Minibinder design against a poppy F-box protein

The target was the F-box protein At3g07870-like from Papaver somniferum, possibly a single domain of it.

Target sequence: MVAFGYDYKSNTYKVLASSGSLFEVYSLGLKSWRSIENVPYKFFLLNKPSGKLVNGNLHWLARKKDYSDVLVSLDISNEIFKEIEPPKETYGSFYNLGTLEGCLCLLSFDDDDGLNIWVMQNYGVQESWTKRFIMKHKQIVDDGNLRYMLWPFKSGEILFGSVTIGTAGLVVYDPEYESVKEPNISSLLSHQQELYFESLVSLKSSTYVGEKKKRRNKKKMRNRMEKNI

Starting binder sequence: GDRRRERRREYYRIFARLRFGEKLAYVEKLAAILREAGEERALRRAEEAIERFKERFEEAMKRGDFEAAKAVVRDDAADILEDVVAELRSS

Predicted structure:
């Protein structure tokens, strides 16, 4: 597994490399390797190997030794793993981790509500978990076809893949009309271009400094971002 | 029938390009941070591997072999990441 992120405190990029239970962190340009020992998590299932970067931290779904599934974050600056409490309603039913509008999100399945997307509206605040979408559409909740969120489009539509039937299950869901359609090649090419630009912007972001973020109001941060365009 | 086969083939084509775009954006982001950090050997290794990744993907797509294209996306992207780590360890 290889992942990377930015450490604002040291003003360096870091690369995480792991094999089994061995986790190592490299500070780019400083030629410095460090080990993270005694990591009690097995990062697998529907997780992306790279982790999800939210608020300067990397996130995965993982399994503990007692076979419980957990949401885990890596603090890039301090190089410490922490567990994030999911919504209590999702215990035993969450299966996919994503991002939506810069927020951490969690997919869960419920017999009554179908596929749910939960969003942590305020990072690190347990009470801010909100059930953002409830999807009961047949093509989303088809038997034996567990969906994962591949991409949220700028239009508000969501591209879903399939865990169980693989590549045959791509669908685009429109939450406004509660409708499903097949993706087309032109929208995929447009989205691919958007991903490239977004990756360049996020690499330059230095606004995720915990102490500075706590001390600054939103207006000052917005003005500083606009100045850096 | 033929319409089902054509629809399934177009679906595989769309998905292959989507997964390629996702992995390409990720490895290009790694190359960008290597460049900013001055990791020149790892950067050159990554840039060469990214060009081969693009070529191998387009070759598979050109011949309509979407299973091969899927395998290229899975394997080549992972190999680029591991090659970069290996280069960083050797410096």
């Amino acid at each position: 597994m290889v992942a990377f992120g930015y450490d604002y405190k040291s003003n360096t990029y870091k690369v995480l490399a792991s094999s089994g239970s061995l986790f190592e962190v490299y500070s780019l340009g400083l030629k410095s390797w460090r080990s993270i020992e005694n990591v009690p998590y097995k990062f697998f299932l529907l997780n992306k190997p790279s982790g999800k970067l939210v608020n300067g931290n990397l996130h995965w779904l993982a399994r503990k030794k007692d076979y419980s599934d957990v949401l885990v974050s890596l603090d890039i600056s301090n190089e410490i793993f922490k567990e994030i409490e999911p919504p209590k309603e999702t215990y035993g039913s969450f299966y996919n981790l994503g991002t939506l509008e810069g927020c951490l999100c969690l997919l869960s399945f419920d017999d009554d509500d179908g596929l749910n997307i939960w969003v942590m509206q305020n990072y690190g605040v347990q009470e801010s978990w909100t059930k953002r979408f409830i999807m009961k559409h047949k093509q989303i909740v088809d038997d034996g076809n567990l969906r994962y969120m591949l991409w949220p489009f700028k239009s508000g539509e969501i591209l879903f893949g399939s865990v169980t039937i693989g590549t045959a299950g791509l669908v685009v869901y429109d939450p406004e009309y509660e409708s499903v359609k097949e993706p087309n090649i032109s929208s995929l090419l447009s989205h691919q271009q958007e991903l490239y630009f977004e990756s360049l912007v996020s690499l330059k972001s230095s606004t995720y400094v915990g102490e500075k973020k706590k001390r600054r109001n939103k207006k000052k941060m917005r003005n500083r971002m606009e100045k850096n365009i | 029938g033929d319409r089902r086969r054509e629809r399934r083939r177009e679906y595989y084509r769309i998905f292959a390009r989507l997964r390629f775009g996702e992995k390409l954006a990720y490895v290009e982001k790694l190359a960008a941070i290597l460049r900013e950090a001055g990791e020149e050997r790892a950067l050159r290794r990554a840039e060469e591997a990214i060009e081969r990744f693009k070529e191998r993907f387009e070759e598979a797509m050109k011949r309509g072999d979407f299973e091969a294209a899927k395998a290229v996306v899975r394997d080549d992207a992972a190999d680029i990441l591991e090659d970069v780590v290996a280069e960083l360890r050797s410096s």

All structures and outcomes described here were predicted by a model, and none was measured in an experiment.

Design 1 made two mutations in the binder's first helix, Tyr26→Thr and Ala32→Arg. Tyr26 had hydrogen-bonded to the backbone of target Val2 and packed against Phe4 and Ser50, while Ala32 had no lasting contact. The design ranked worse than the start. Threonine kept only the Phe4 contact, and arginine reached target Leu200 but sat near the like-charged Lys204. Either the lost bond and packing or the repulsion could have been responsible.

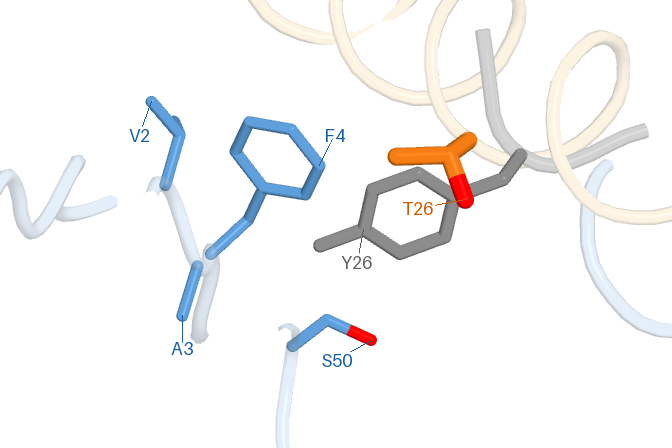
Tyr26→Thr beside target Val2, Phe4 and Ser50, with the old side chain gray, the new one orange and target residues blue. Here and below, any dashes link polar atoms that lie close in one sampled model; some don't hold up in repeat predictions, and the text doesn't count them.

Design 2 combined Phe15→Met in the first helix with Leu81→Val in the third. Phe15 had rested on target Thr167 and Leu170, and Leu81 on Val2. The pair was predicted to diminish binding relative to the start. Met15 held only Leu170, while Val81 still met Val2. Both replacements probably offered less nonpolar surface to the target.

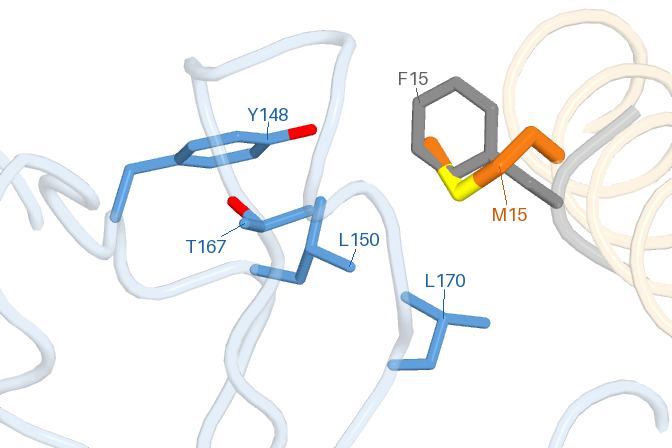
Phe15→Met with target Tyr148, Leu150, Thr167 and Leu170.

Design 3 carried Leu18→Tyr and Arg74→Asp. Leu18, in the first helix, had touched only target Leu150, and Arg74, in the third, lay off the interface. This design ranked better than the start and became the current lead. Tyr18 hydrogen-bonded to the backbone of target Leu150 and packed against Leu150, Trp151, Leu159 and Leu188. A ring that filled this hydrophobic patch and anchored its hydroxyl was the likely cause, although Asp74, still without contacts, was not tested separately.

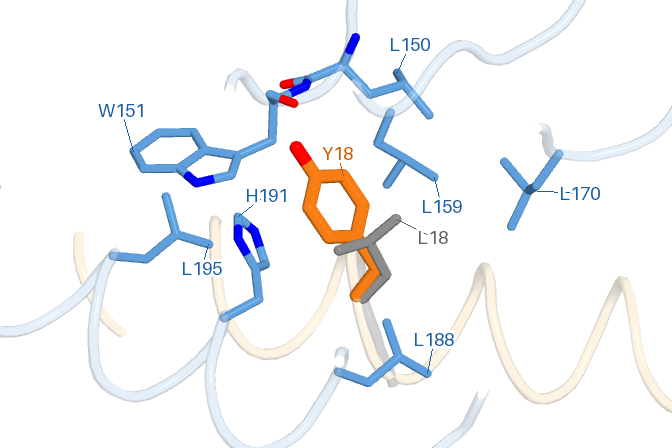
Leu18→Tyr with target Leu150, Trp151, Leu159 and Leu188.

Design 4 added Arg13→Ile and Phe20→Ser to the current lead. In the first helix, Arg13 had grazed target Ile185 and Phe20 had made no regular contact. By the model, the result was less likely to bind. Ile13 also just grazed Ile185 and Ser20 stayed clear, so the contacts did not explain the drop.

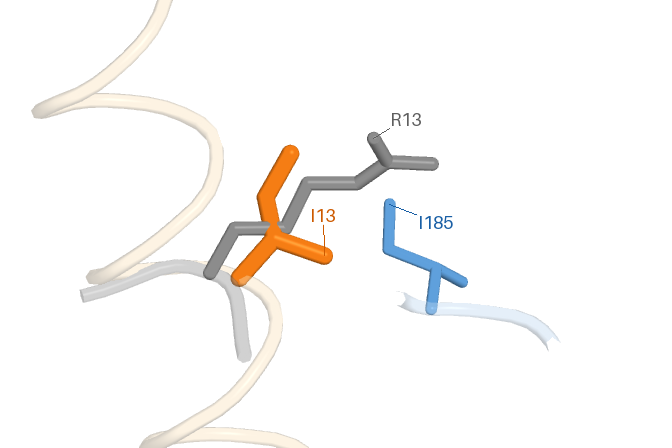
Arg13→Ile next to target Ile185.

Design 5 tried Ala32→Ile and Glu36→Asn, further along the same helix. Ala32 had not engaged the target, and Glu36 only brushed its Tyr13. The mutations were predicted to stabilize the complex, and this became the current lead, retaining Tyr18 and Asp74. The binder shifted, with Ile32 packing against target Leu200 and Leu203 and Asn36 lightly touching Thr207 and Val209. Covering two leucines with a branched hydrophobic side chain plausibly drove the gain, though Asn36 may have contributed.

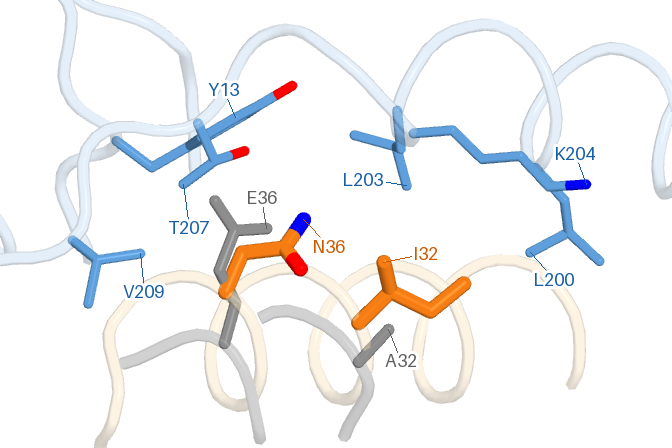
Ala32→Ile and Glu36→Asn with target Tyr13, Leu200, Leu203, Thr207 and Val209.

Design 6 paired Tyr26→Phe with Glu67→Gln. Binder Tyr26 now hydrogen-bonded to the backbone of target Phe4 and packed on Phe4 and Ser50, while Glu67, in the third helix, touched nothing on the target. The design ranked worse than the current lead. Phe26 kept the packing but lacked the hydroxyl for the bond, and Gln67 made no contact. That suggested the hydroxyl helped hold the binder against the target strand.

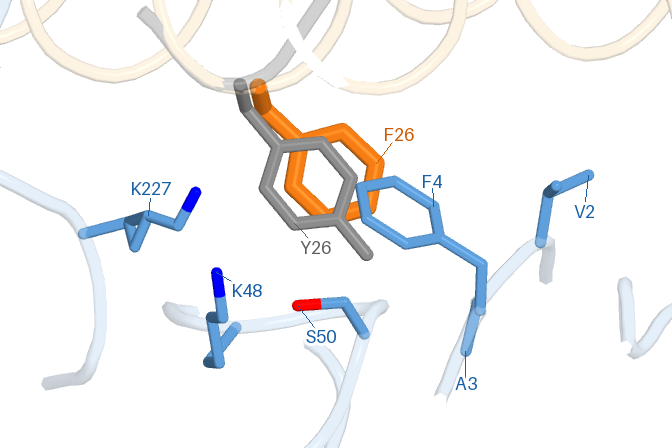
Tyr26→Phe with target Val2, Phe4 and Ser50.

Design 7 introduced Arg8→Gln and Arg17→Tyr in the first helix. Arg8 had no steady partner, and Arg17 lay against target Ile185 and Leu189. Predicted binding was about unchanged, so the current lead stayed. Gln8 met target Gly166, while Tyr17 packed on Met225 and hydrogen-bonded to its backbone, with its own backbone bonding to Gln192. The new contacts seemed merely to offset those given up.

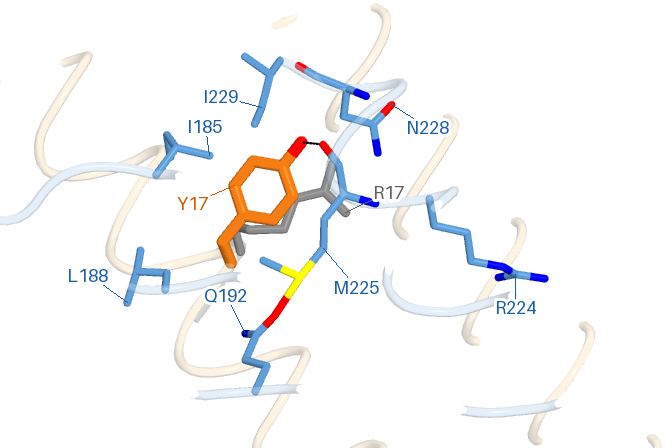
Arg17→Tyr with target Ile185, Gln192 and Met225.

Design 8 contained Tyr12→Met in the first helix and Ser91→Gln at the binder's C-terminus. Tyr12 had packed on target Ile165, and Ser91 had scarcely reached target Tyr26. It ranked level with the current lead and was not kept. Met12 moved to target Thr167 and Gln91 hydrogen-bonded to target Tyr26, but binder Tyr11 lost its packing on Gly169 and Leu170. Gains and losses may have balanced.

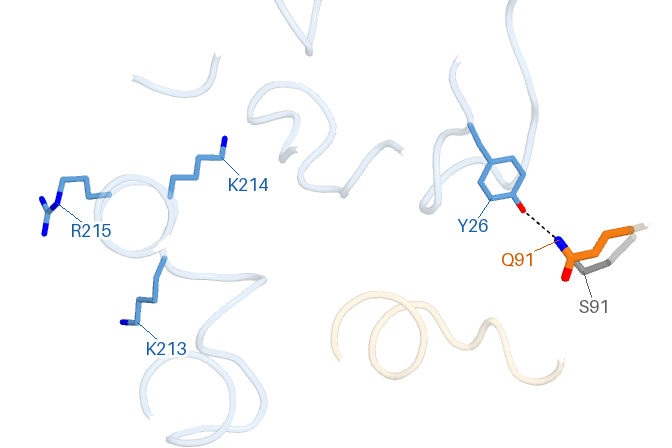
Ser91→Gln with target Tyr26 and Lys213.

Design 9 made Glu28→Asp and Leu81→Thr. Glu28, in the first helix, had packed against and hydrogen-bonded to target Tyr196, and Leu81 sat on Val2. Together they were expected to hurt binding. Both new residues kept those partners, but the binder moved, and its Ala37 and Glu39 lost contacts with target Lys31. A smaller, more polar threonine may have suited the hydrophobic Val2 poorly.

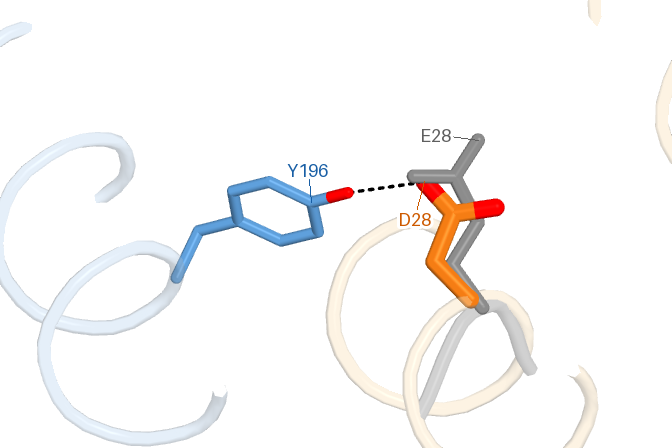
Glu28→Asp beside target Tyr196.

Design 10 brought in Ala37→Leu and Ala78→Lys. Ala37, late in the first helix, had packed on target Leu28 and made a backbone hydrogen bond to Lys31. Ala78, in the third helix, had no steady target contact. The design ranked far worse than the current lead. The model could not place the binder reliably, leaving no contacts to interpret. Leucine might have crowded the target, or lysine might have disturbed the binder's fold.

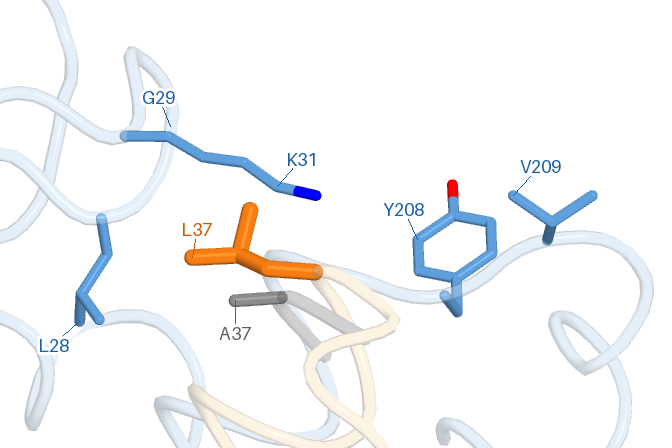
Ala37→Leu with target Leu28, Gly29 and Lys31.

Design 11 joined Glu39→Gln to Leu81→Ala. Glu39, in the loop after the first helix, had formed a salt bridge with target Lys31, a hydrogen bond to target Tyr26, and packing with Leu28 and Lys31. Leu81 lay on target Val2. A large loss of binding was predicted. Neutral Gln39 kept Tyr26 and Leu28 but let go of Lys31, and Ala81 still touched Val2. The missing charge pair and the much smaller side chain at 81 probably both mattered.

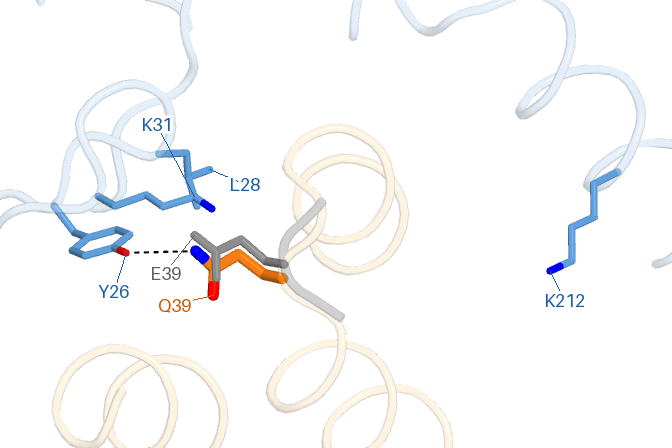
Glu39→Gln with target Tyr26, Leu28 and Lys31.

Design 12 tested Ala37→Gly and Arg41→Lys. Ala37 had contacted target Leu28 and Lys31, while Arg41, in the second helix, was away from the interface. The pair was predicted to destabilize the complex. Gly37 preserved the backbone bond to Lys31, but it and binder Glu39 both lost Leu28, and Lys41 made no contact. Alanine's methyl group likely supplied useful packing, and glycine also tends to loosen helices.

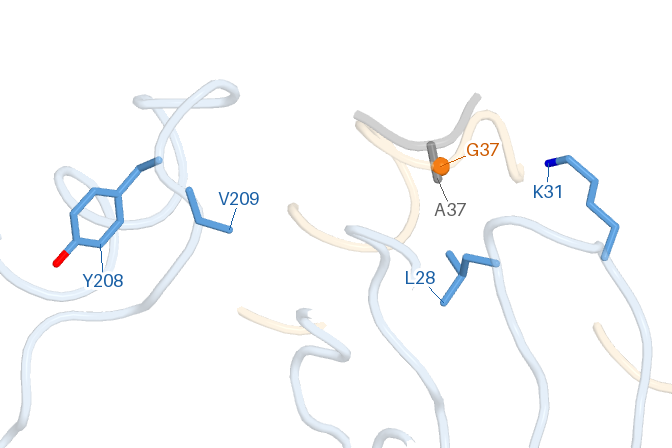
Ala37→Gly with target Leu28 and Lys31.

Design 13 changed the binder's C-terminal end with Leu88→Val and Ser91→Tyr. Leu88 had packed against target Val15 and Tyr26, and Ser91 only skimmed that tyrosine. The model made this design much less likely to bind. Val88 traded Val15 for Trp33 as the binder shifted, and Tyr91 gained no real contact. Valine was probably too short to reach Val15, and it is a poorer helix former than leucine.

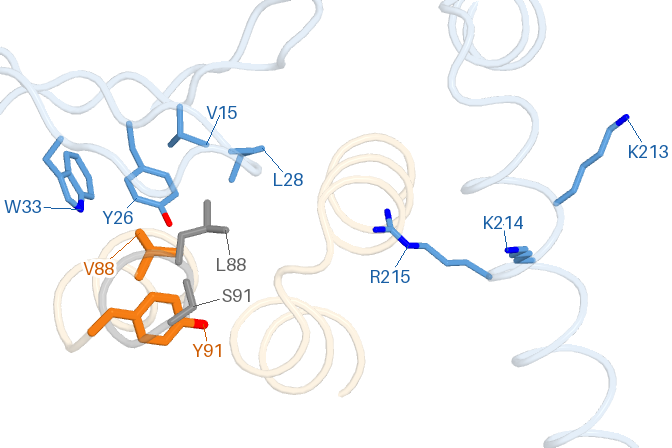
Leu88→Val and Ser91→Tyr with target Val15, Tyr26 and Trp33.

Design 14 combined Tyr26→Phe with Ile32→Glu. Binder Tyr26 had bonded to the backbone of target Phe4 and packed on Phe4 and Ser50, and Ile32 had covered Leu200 and Leu203. The combination was expected to hurt binding. Phe26 again packed without the hydrogen bond, and Glu32 made no lasting contact, as might be expected of a carboxylate facing leucines. Since design 6 also fell with Phe26, the cost of Glu32 was uncertain.

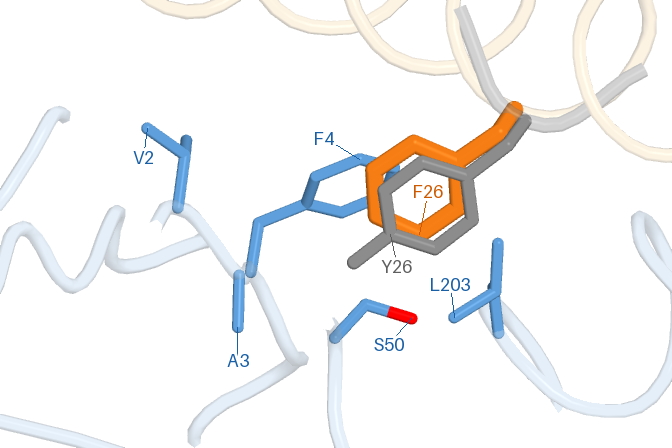
Tyr26→Phe with target Phe4, Ser50 and Leu203.

Design 15 carried Tyr12→Asp and Leu88→Val. Tyr12 had rested on target Ile165, and Leu88 on target Val15 and Tyr26. It ranked far worse than the current lead. Asp12 hydrogen-bonded to target Thr167, Val88 again swapped Val15 for Trp33, and binder Tyr18 lost its bond to the Leu150 backbone. Two steep drops sharing Val88 pointed to that mutation, though it was never tried alone.

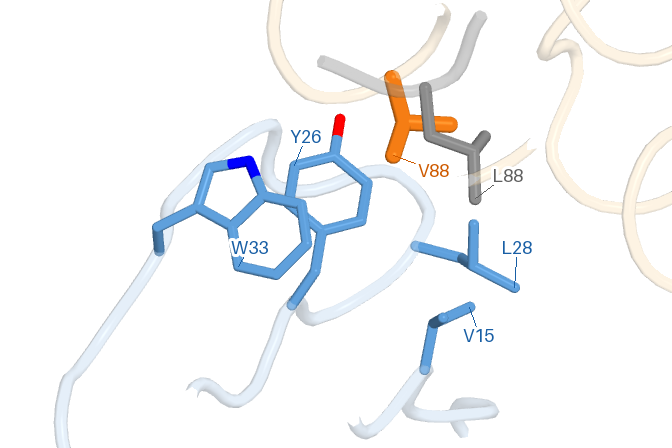
Leu88→Val with target Val15, Tyr26, Leu28 and Trp33.

Design 16 paired Glu28→Asp with Glu82→Leu. Glu28 had bonded to and packed on target Tyr196, and Glu82, in the third helix, had brushed Met1 and Val2. The pair was expected to make little difference and was not kept. Asp28 maintained both interactions with Tyr196, and Leu82 hardly touched Val2. The shorter acid thus appeared tolerable, making Thr81 the likelier problem in design 9.

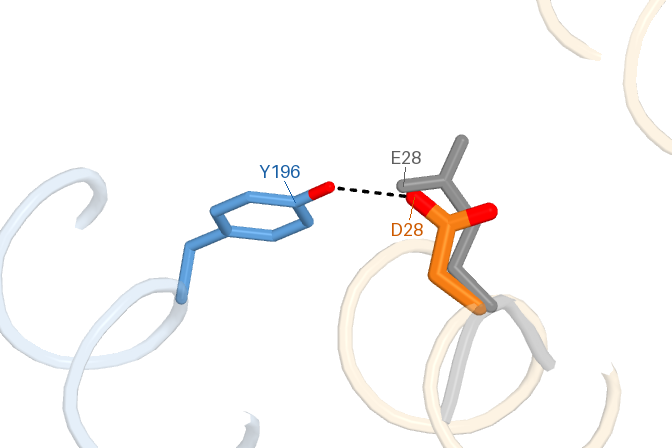
Glu28→Asp with target Tyr196.

The best overall was design 5, which ranked better than the start and had a confidently predicted interface. It carried Leu18→Tyr, Ala32→Ile, Glu36→Asn and Arg74→Asp.

Final binder sequence: GDRRRERRREYYRIFARYRFGEKLAYVEKLAIILRNAGEERALRRAEEAIERFKERFEEAMKRGDFEAAKAVVDDDAADILEDVVAELRSS

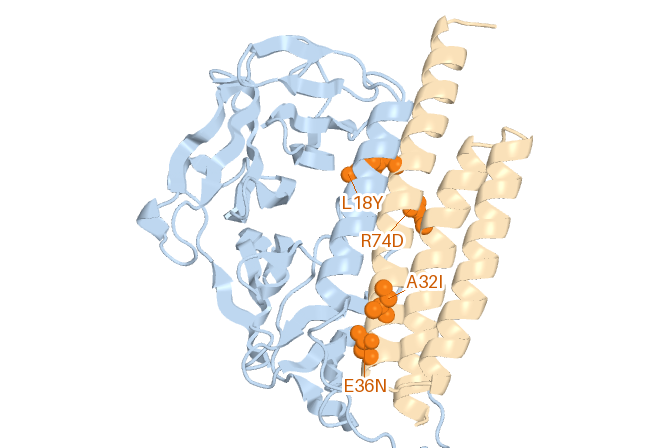
The whole final complex, with the target pale blue, the binder pale orange and side chains that differ from the start as orange spheres.

The predictions favored a binder whose long first helix covered the target's hydrophobic patches and hydrogen-bonded to its backbone, though mutations always came in pairs, so each preference was an inference. Along that helix they favored Phe15 against target Leu150 and Leu170, Tyr18 at target Leu150, Trp151 and Leu159, Tyr26 with its hydroxyl at target Phe4, and a hydrophobic residue such as Ile32 over target Leu200 and Leu203. Beyond these, they favored a small Ala37 against target Leu28 and an acidic Glu39 beside target Lys31. In the third helix, they favored full-length leucines at 81, on target Val2, and at 88, on target Val15 and Tyr26.

Either acid seemed to serve at binder position 28 opposite target Tyr196, and Gln8, Met12, Tyr17, Leu82 and Gln91 appeared tolerated without net gain. The predictions argued against shortening Leu81 or Leu88, removing the hydroxyl at 26, placing a charge at 32, neutralizing 39, or replacing Ala37 with glycine or leucine.